# Tuning a minibinder against a bacterial substrate-binding protein

The target is a transporter substrate-binding domain-containing protein from Pseudomonadota. The site spans a stretch from Arg89 to Ala95, a strand carrying Arg199, Arg200 and Leu202, and a helical patch around Asp224 and Asp233.

Target sequence: MKKASSVLGSLLLCLACHAQQTTYTLEYATGNPPFTMTENGKPVGVAITVVATLFEKAKLAYTLQEVPLARGMAEAKVKEMTCAFPVQRAQFIEADYQWISPIFVTDSGFFVHPQSKERFIALADARKRKIGALRGSGDAEYLKAFGYDVDEANTPEQSLEKLLNKRIDVWATDVLSARYFVQKAGGKDRTPVSALTFRRSLGSLACNTKMPSADVAKLQSTLDTMIADGTLDKLTSGTH

Starting binder sequence: MEVEINSDEELKEFVKKLAGVLKEEFGVAELVVKPTRSAVSIYKKDNLKKPLALLQRYAGGPLLEAEEQEKVASKLQ

Folding the sequences together gives this model.
């Protein structure tokens, strides 16, 4: 009788260990180079590298799934073990998520058709323009909150095509994303022109509000260590 | 708005200034301050779902610079 109790105790401990392992779903924005994209069936980009490294160092199990940004943000609001990235941290969504940030800092700008002579000194100069932006992005919501005419697209490339076809007057997007599409296009005649830089933002993980607070704290502490010891700079620079 | 909050005194002073402005706008005497690593959010006590302000620290993260952009771009040709 006593030997059976010891075997049962050991088996229950093993089962409890398995039951405590959580696998997070990390939903990355589709077609968002240089931050997140899929190449040859593989998640790639500077934010993929940072976030994968972060979860591995924190010893948290995860999977990566590609979705449109707005869908990822919506799913992270309702699925307890889900984070979306990269999400621009912003006032209008601050209470909707638990944040792990920053994974990077970046700028947003206005870009115009290569044949346009327009340049802006301030946001108000674009008041009468139709402005394309990524649905769910901080740029789209920031501009809408100030009463601008925003044409929302599901990917940055869709807004670029609208700009080049003159269906929008201005493209509001991350500067690095714009430069990626410029380089890929391979020519100045299809190169959007910077007309204003108007916003800086914290690139972030936006995680469900019911995600265990201990895991959020561990991820943030791990990220802070990566910043302090130069790991994050190395991963984002490509210099080493 | 970009504000660096590095001490309890800086935070207290900032909240005190905002409380005066928000009291005139909303008649609210009490605020809830939620600090995080890279941002501080400020709420009315009776509405924790819609912050009145978000103060962000940009200096705490890696800025992706033009040099890094050009290096990445040259490798994608």
């Amino acid at each position: 009788m006593k030997k059976a109790s010891s075997v049962l105790g050991s088996l229950l401990l093993c089962l409890a260990c398995h039951a405590q392992q959580t696998t997070y779903t990390l939903e990355y924005a589709t077609g968002n180079p240089p931050f997140t994209m899929t190449e040859n069936g593989k998640p790639v980009g500077v934010a993929i590298t940072v976030v994968a490294t972060l979860f591995e160092k924190a010893k948290l199990a995860y999977t990566l799934q590609e979705v449109p940004l707005a869908r990822g943000m919506a799913e992270a609001k309702v699925k307890e073990m889900t984070c979306a990235f990269p999400v621009q941290r912003a006032q209008f969504i601050e209470a909707d998520y638990q944040w792990i940030s920053p994974i990077f800092v970046t700028d947003s700008g206005f870009f115009v058709h290569p044949q346009s002579k327009e340049r802006f000194i301030a946001l108000a100069d674009a008041r009468k323009r139709k402005i394309g932006a990524l649905r769910g992005s901080g740029d789209a919501e920031y501009l809408k909150a100030f009463g601008y005419d925003v044409d929302e697209a599901n990917t940055p490339e869709q807004s670029l095509e609208k700009l080049l076809n003159k269906r929008i007057d201005v493209w509001a997007t991350d500067v690095l994303s714009a430069r990626y599409f410029v380089q890929k296009a391979g020519g100045k005649d299809r190169t959007p022109v910077s007309a204003l830089t108007f916003r800086r933002s914290l690139g972030s993980l936006a995680c469900n509000t019911k995600m265990p607070s201990a895991d959020v704290a561990k991820l943030q502490s791990t990220l802070d260590t990566m910043i302090a010891d130069g790991t994050l700079d190395k991963l984002t620079s490509g210099t080493h | 708005m970009e504000v660096e909050i590095n001490s309890d005194e800086e935070l207290k002073e900032f909240v005190k200034k905002l409380a005066g402005v928000l009291k005139e706008e909303f008649g609210v005497a009490e605020l809830v301050v939620k600090p995080t690593r890279s941002a501080v959010s400020i709420y009315k006590k009776d509405n924790l779902k819609k912050p009145l302000a978000l103060l962000q620290r940009y200096a705490g993260g890696p800025l992706l610079e033009a040099e890094e952009q050009e290096k990445v771009a040259s490798k994608l040709q």

All structures and binding effects here, however plausible, are computed rather than measured. Each candidate is compared with the parent, the best design so far. The binder has 77 residues, so any higher residue number belongs to the target.

## The binder's sheet and neighbouring helix

Relative to the parent, is p.Gln69Arg predicted to bind more tightly or more loosely? Far more loosely, with no dependable bound structure predicted. Gln69, in the binder's second helix, has no persistent target contact to lose, so the contacts leave this unexplained.

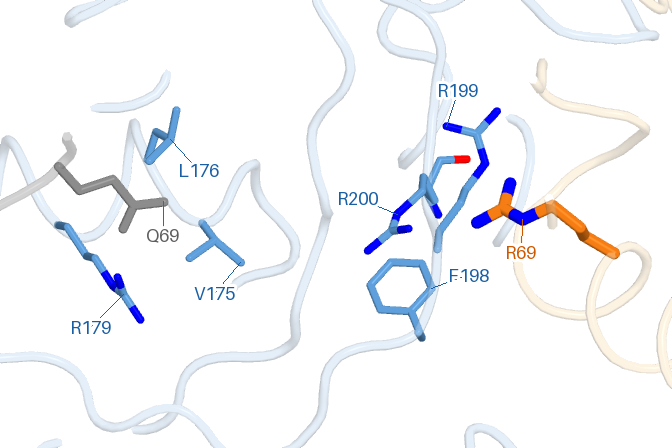
The p.Gln69Arg mutation is overlaid on the parent's pose near target Arg179, Arg199 and Arg200, with the old side chain gray, the new one orange and target residues blue. Here and below, any dashes link polar atoms that lie close in one sampled model; a bond that most other predictions lack is treated as absent in the text.

Which way does predicted affinity move with p.Pro51Tyr + p.Gln69Glu? Sharply downward, and the binder cannot be reliably placed. The loop residue Pro51 normally rests against target Gln91 and hydrogen-bonds to it through the backbone. A large aromatic ring may crowd that close approach, although the acid at the noncontacting position 69 could also contribute.

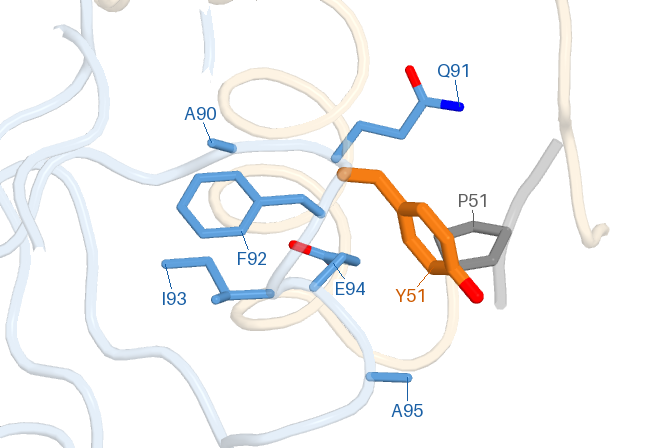
The p.Pro51Tyr mutation is overlaid on the parent's pose beside target Gln91, Phe92 and Glu94.

Is p.Tyr43Phe + p.Leu52Ile + p.Leu64Arg expected to bind more strongly than the parent? No, it is predicted to be much weaker, with no trustworthy pose. All three are strand positions. In the parent, Tyr43 lies against Ala95, Leu52's backbone bonds to Gln91, and Leu64 touches Phe104 and Leu176 while pairing backbones with Val105. Arginine seems ill suited to that nonpolar patch, but its effect is not isolated.

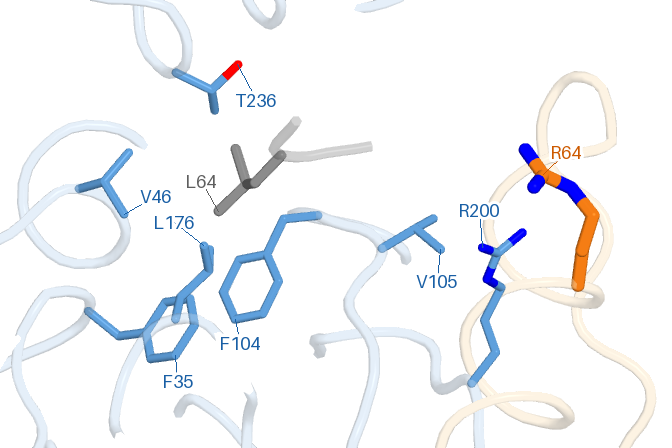
The p.Leu64Arg mutation is overlaid on the parent's pose near target Phe104, Val105 and Leu176.

What is the predicted consequence of p.Gln56Trp + p.Leu63Ile? Reduced binding in the model, with a different pose. Tryptophan retains strand position 56's contact with Leu202, while position 63, on the next strand, trades Val105 for Arg200. Extra bulk or altered branching may disturb how the sheet sits.

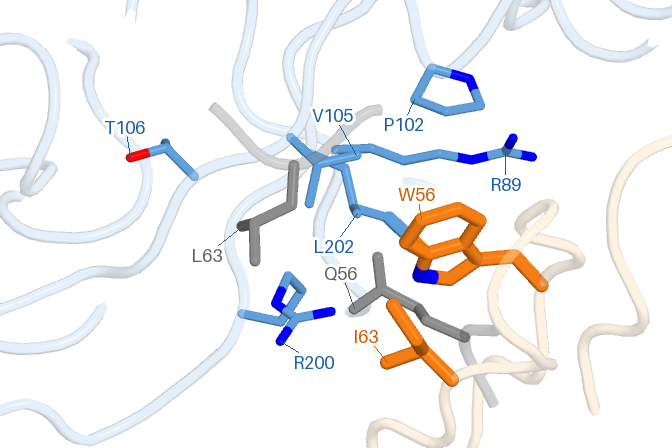
The p.Gln56Trp and p.Leu63Ile mutations are shown with target Val105, Arg200 and Leu202.

## Around target Arg89 to Ala95

Is p.Leu48Asn modelled as a tighter or a looser binder than the parent? Far tighter in the prediction, and it becomes the parent. This loop position only grazes Ala95 with either side chain, yet the pose shifts. Binder Glu2 gains a salt bridge to Arg200, Gln56 meets Arg89, and Glu65 meets Ala90. Hydrogen bonds disappear between Thr36 and Arg89, Ser38 and Ser101, and Tyr58 and the Arg200 backbone. The benefit appears indirect, perhaps because asparagine suits the loop's shape or exposure better than leucine.

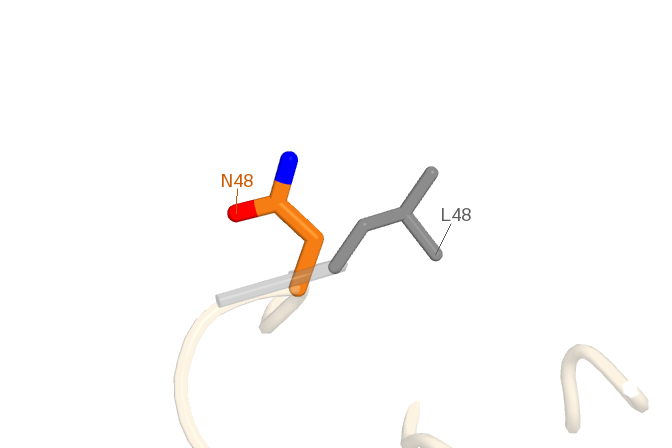
The p.Leu48Asn mutation is shown, with no target residue close enough to draw.

Where does p.Pro51Leu + p.Gln56Ser take the computed affinity? Far downward, leaving the pose uncertain. In this parent, Pro51 touches Glu94 as well as Gln91, while Gln56 lies against Arg89 and Leu202 and hydrogen-bonds to the Arg89 backbone. Serine is probably too short to do glutamine's job, and leucine may crowd position 51. Either could account for the loss.

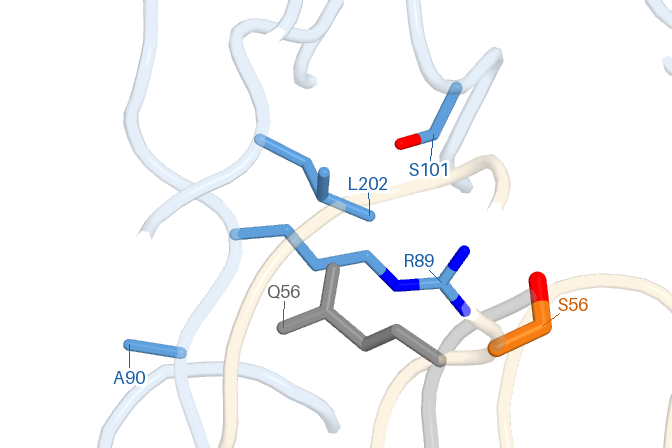
The p.Gln56Ser mutation is overlaid on the parent's pose near target Arg89 and Leu202.

Does p.Ser38Met give a stronger predicted binder? No, a far weaker one, for which no convincing complex is modelled. Ser38 sits in a loop and hydrogen-bonds to target Arg89. Methionine removes the hydroxyl and adds length, suggesting that this spot prefers a small polar side chain.

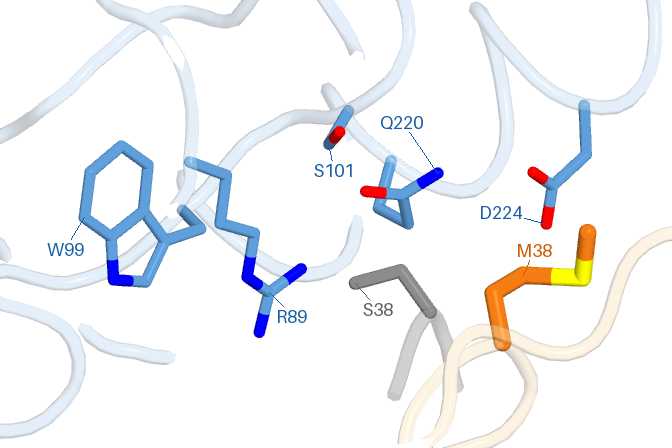
The p.Ser38Met mutation is overlaid on the parent's pose near target Arg89, Ser101 and Asp224.

What does p.Ser41Asp do to modelled binding? It greatly reduces it, and the binder has no reliable placement. Ser41, on the third strand, only brushes target Glu94. Aspartate would put one negative charge beside another, so repulsion is a likely cause. Even a marginal contact can restrict the choice of side chain.

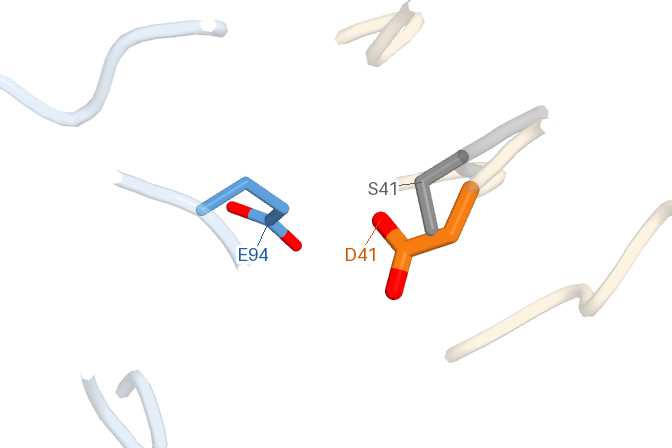
The p.Ser41Asp mutation is overlaid on the parent's pose beside target Glu94.

## The binder's strands and connecting loops

Against the parent, is p.Pro35Lys + p.Glu68Asn predicted to be tighter or looser? Tighter by prediction, so both mutations are carried forward. Neither strand position 35 nor loop position 68 holds a lasting target contact, before or after, and binder Glu67 loses a backbone hydrogen bond to Gln91. The contacts do not explain the gain. Removing proline might regularize the strand, but the two mutations are not tested separately.

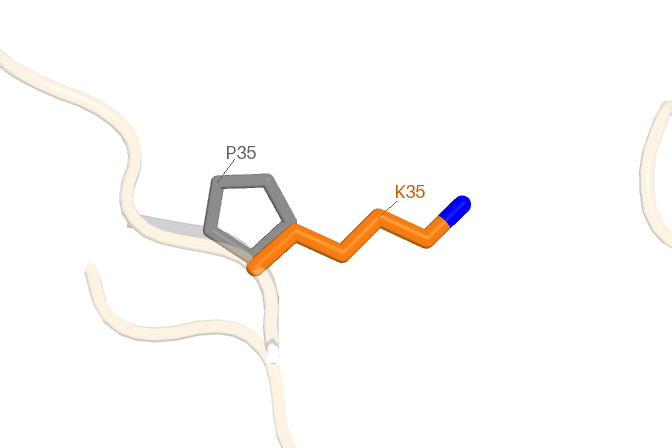
The p.Pro35Lys mutation is shown, with no target residue near enough to appear.

In which direction does p.Pro51Ser + p.Glu65Phe shift predicted affinity? It stays about level, and the parent is retained. Ser51 still touches Gln91 but loses the backbone bond and the Glu94 contact. On the fifth strand, Glu65 gives up its Arg199 salt bridge and its contacts with Gln91, including a hydrogen bond. Phenylalanine keeps Ala90 and adds Arg89 and Ser201. Binder Leu54, Leu63 and Glu67 also gain contacts, with Arg89, Ser201 and Gln91 respectively. New packing plausibly offsets the lost polar bonds.

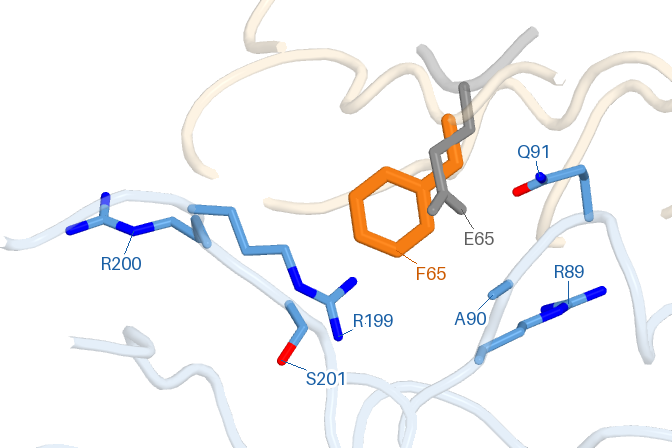
The p.Glu65Phe mutation is shown with target Arg89, Ala90, Arg199 and Ser201.

Is p.Ser38Gln + p.Arg57Trp + p.Tyr58Gln computed to be stronger than the parent? No, its predicted binding is much weaker. Gln38 abandons Arg89 to touch Gln220 and hydrogen-bond to Asp224, while binder Arg37 loses Gln220. Strand position 57 makes only glancing contact with either side chain. Replacing Tyr58 preserves contact with Arg200 and Leu202 but sacrifices Val105 and the hydrogen bond to Arg200. Both the longer residue at 38 and the missing ring at 58 may be costly.

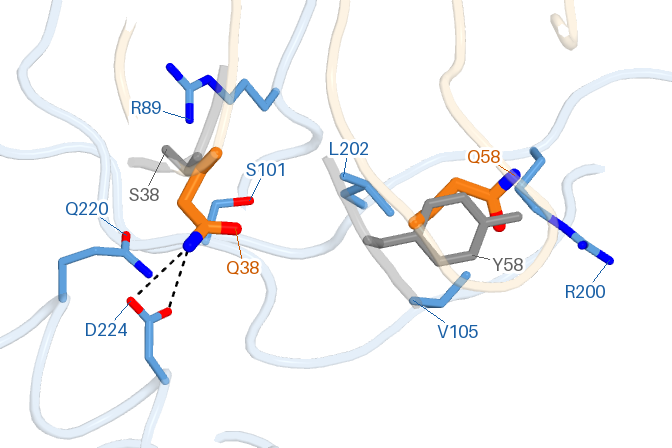
The p.Tyr58Gln and p.Ser38Gln mutations are shown with target Arg89, Val105, Arg200, Leu202 and Asp224.

## The target's helical patch and the sheet contacts

How does p.Ala59Arg + p.Gly61Lys + p.Pro62Ala affect predicted binding? It enhances it, and this candidate becomes the parent. None of these positions has a steady target contact beforehand. Arg59 now reaches from its loop to lie against Ile227 and form a salt bridge with Asp233, a good match for its long chain and charged tip. On the adjoining strand, Ala62 remains out of contact, Lys61 sits near the like-charged Arg200, and Leu63 loses Leu202. Arg59 is the likeliest contributor, though the gain belongs to the trio.

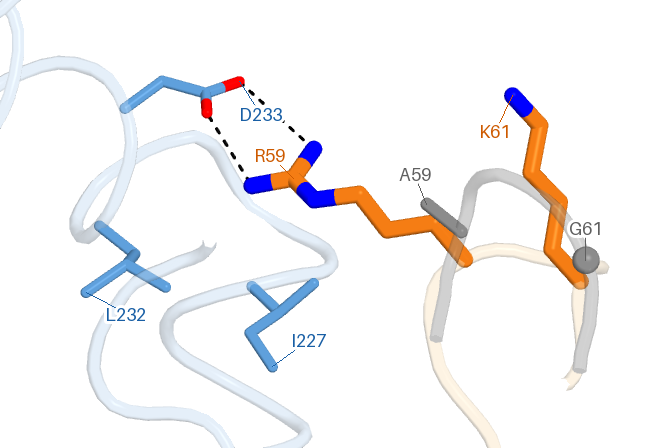
The p.Ala59Arg and p.Gly61Lys mutations are shown with target Ile227, Leu232 and Asp233.

Is p.Ala39Val + p.Leu54Ile expected to bind more tightly or more loosely than the parent? More loosely in the model. Val39 makes fuller contact with Arg89 than alanine does, Ile54 retains Ala90, Gln91 and Glu94, and binder Leu63 gains Ser201. However, the Ser38–Arg89 and Leu52–Gln91 hydrogen bonds vanish, as does Arg37's contact with Gln220. Branching close to the backbone at these two strand positions may nudge neighbouring polar groups out of alignment.

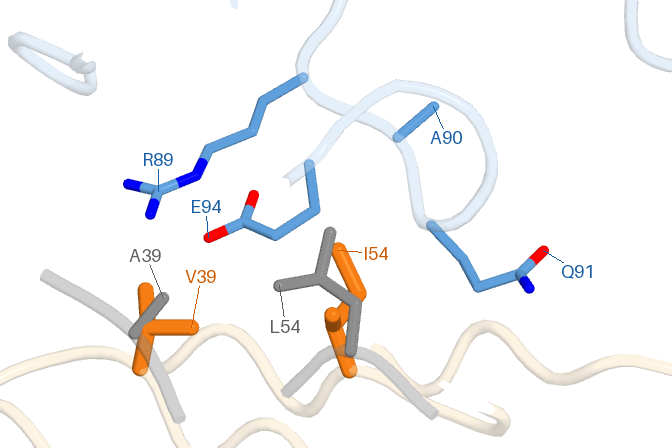
The p.Leu54Ile and p.Ala39Val mutations are shown with target Arg89, Ala90, Gln91 and Glu94.

Which way does computed affinity go with p.Glu2Ser + p.Arg37Asn + p.Leu52Lys? Downward. Ser2, on the first strand, gives up the Arg200 salt bridge. In its loop, Asn37 only skims Gln220 and Asp224, where arginine offers packing and another salt bridge. Binder Tyr58 also loses its hydrogen bond to Arg200. Lys52 preserves the backbone bond to Gln91, so the missing charge pairs seem the likelier cause.

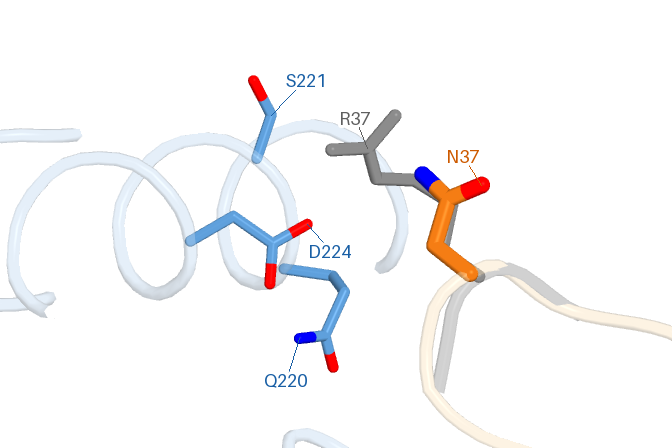
The p.Arg37Asn mutation is shown with target Gln220, Ser221 and Asp224.

Is p.Ala39Leu + p.Leu52Ser + p.Glu65Lys predicted to bind more strongly? No, the model makes it far weaker. Leu39 presses against Arg89, but Ser52 loses the backbone bond to Gln91. Lys65 bonds to the backbone of Arg89 instead of Gln91 and puts a positive charge where glutamate pairs with Arg199. Binder Glu2, Arg37 and Leu63 gain packing, yet Ser38 and Gln56 lose their hydrogen bonds to Arg89, and Arg37 leaves Gln220. Charge repulsion and a disrupted hydrogen-bond network probably both matter.

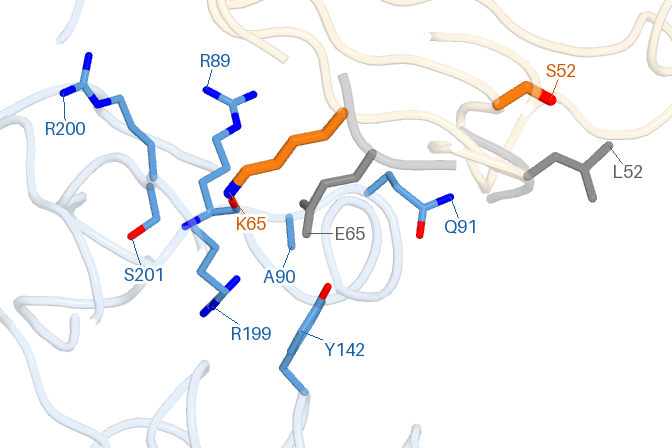
The p.Glu65Lys and p.Leu52Ser mutations are shown with target Arg89, Gln91 and Arg199.

## The whole interface

The best design carries p.Pro35Lys + p.Leu48Asn + p.Ala59Arg + p.Gly61Lys + p.Pro62Ala + p.Glu68Asn. It is predicted to bind far better than the starting design, with a confidently modelled interface.

Final binder sequence: MEVEINSDEELKEFVKKLAGVLKEEFGVAELVVKKTRSAVSIYKKDNNKKPLALLQRYRGKALLEAENQEKVASKLQ

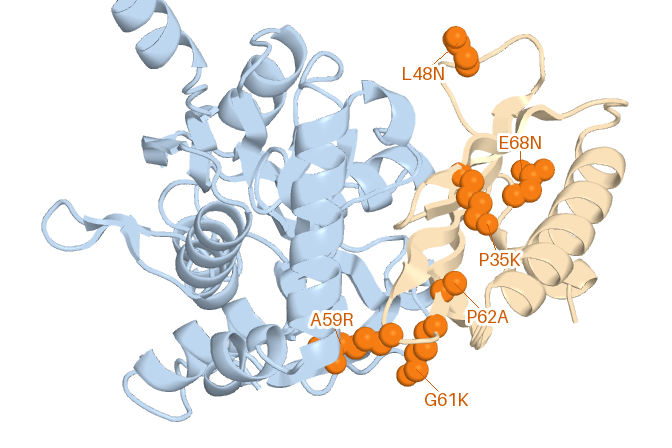
The final complex is shown with the target pale blue, the binder pale orange and side chains that differ from the start as orange spheres.

The predictions favor a binder with complementary charges: Glu2 and Glu65 facing target Arg200 and Arg199, and Arg37 and Arg59 facing Asp224 and Asp233. Phenylalanine at 65 is tolerated alongside Ser51, so packing may substitute for that charge pair.

They also favor a small hydroxyl at 38 and glutamine at 56 for hydrogen bonding to Arg89, with backbone bonds from Pro51 and Leu52 to Gln91. Leu54 covers Ala90 to Glu94, Tyr43 meets Ala95, and Tyr58's ring lies against Val105 and Leu202. At the edge, asparagine is preferred to leucine at 48.

Single mutations argue against methionine at 38, aspartate at 41 and arginine at 69 in the parents where they are tested. Combined mutations suggest, less firmly, that the predictions also disfavor larger side chains at 39 and 51, lysine at 65, and short neutral replacements at 2 and 37.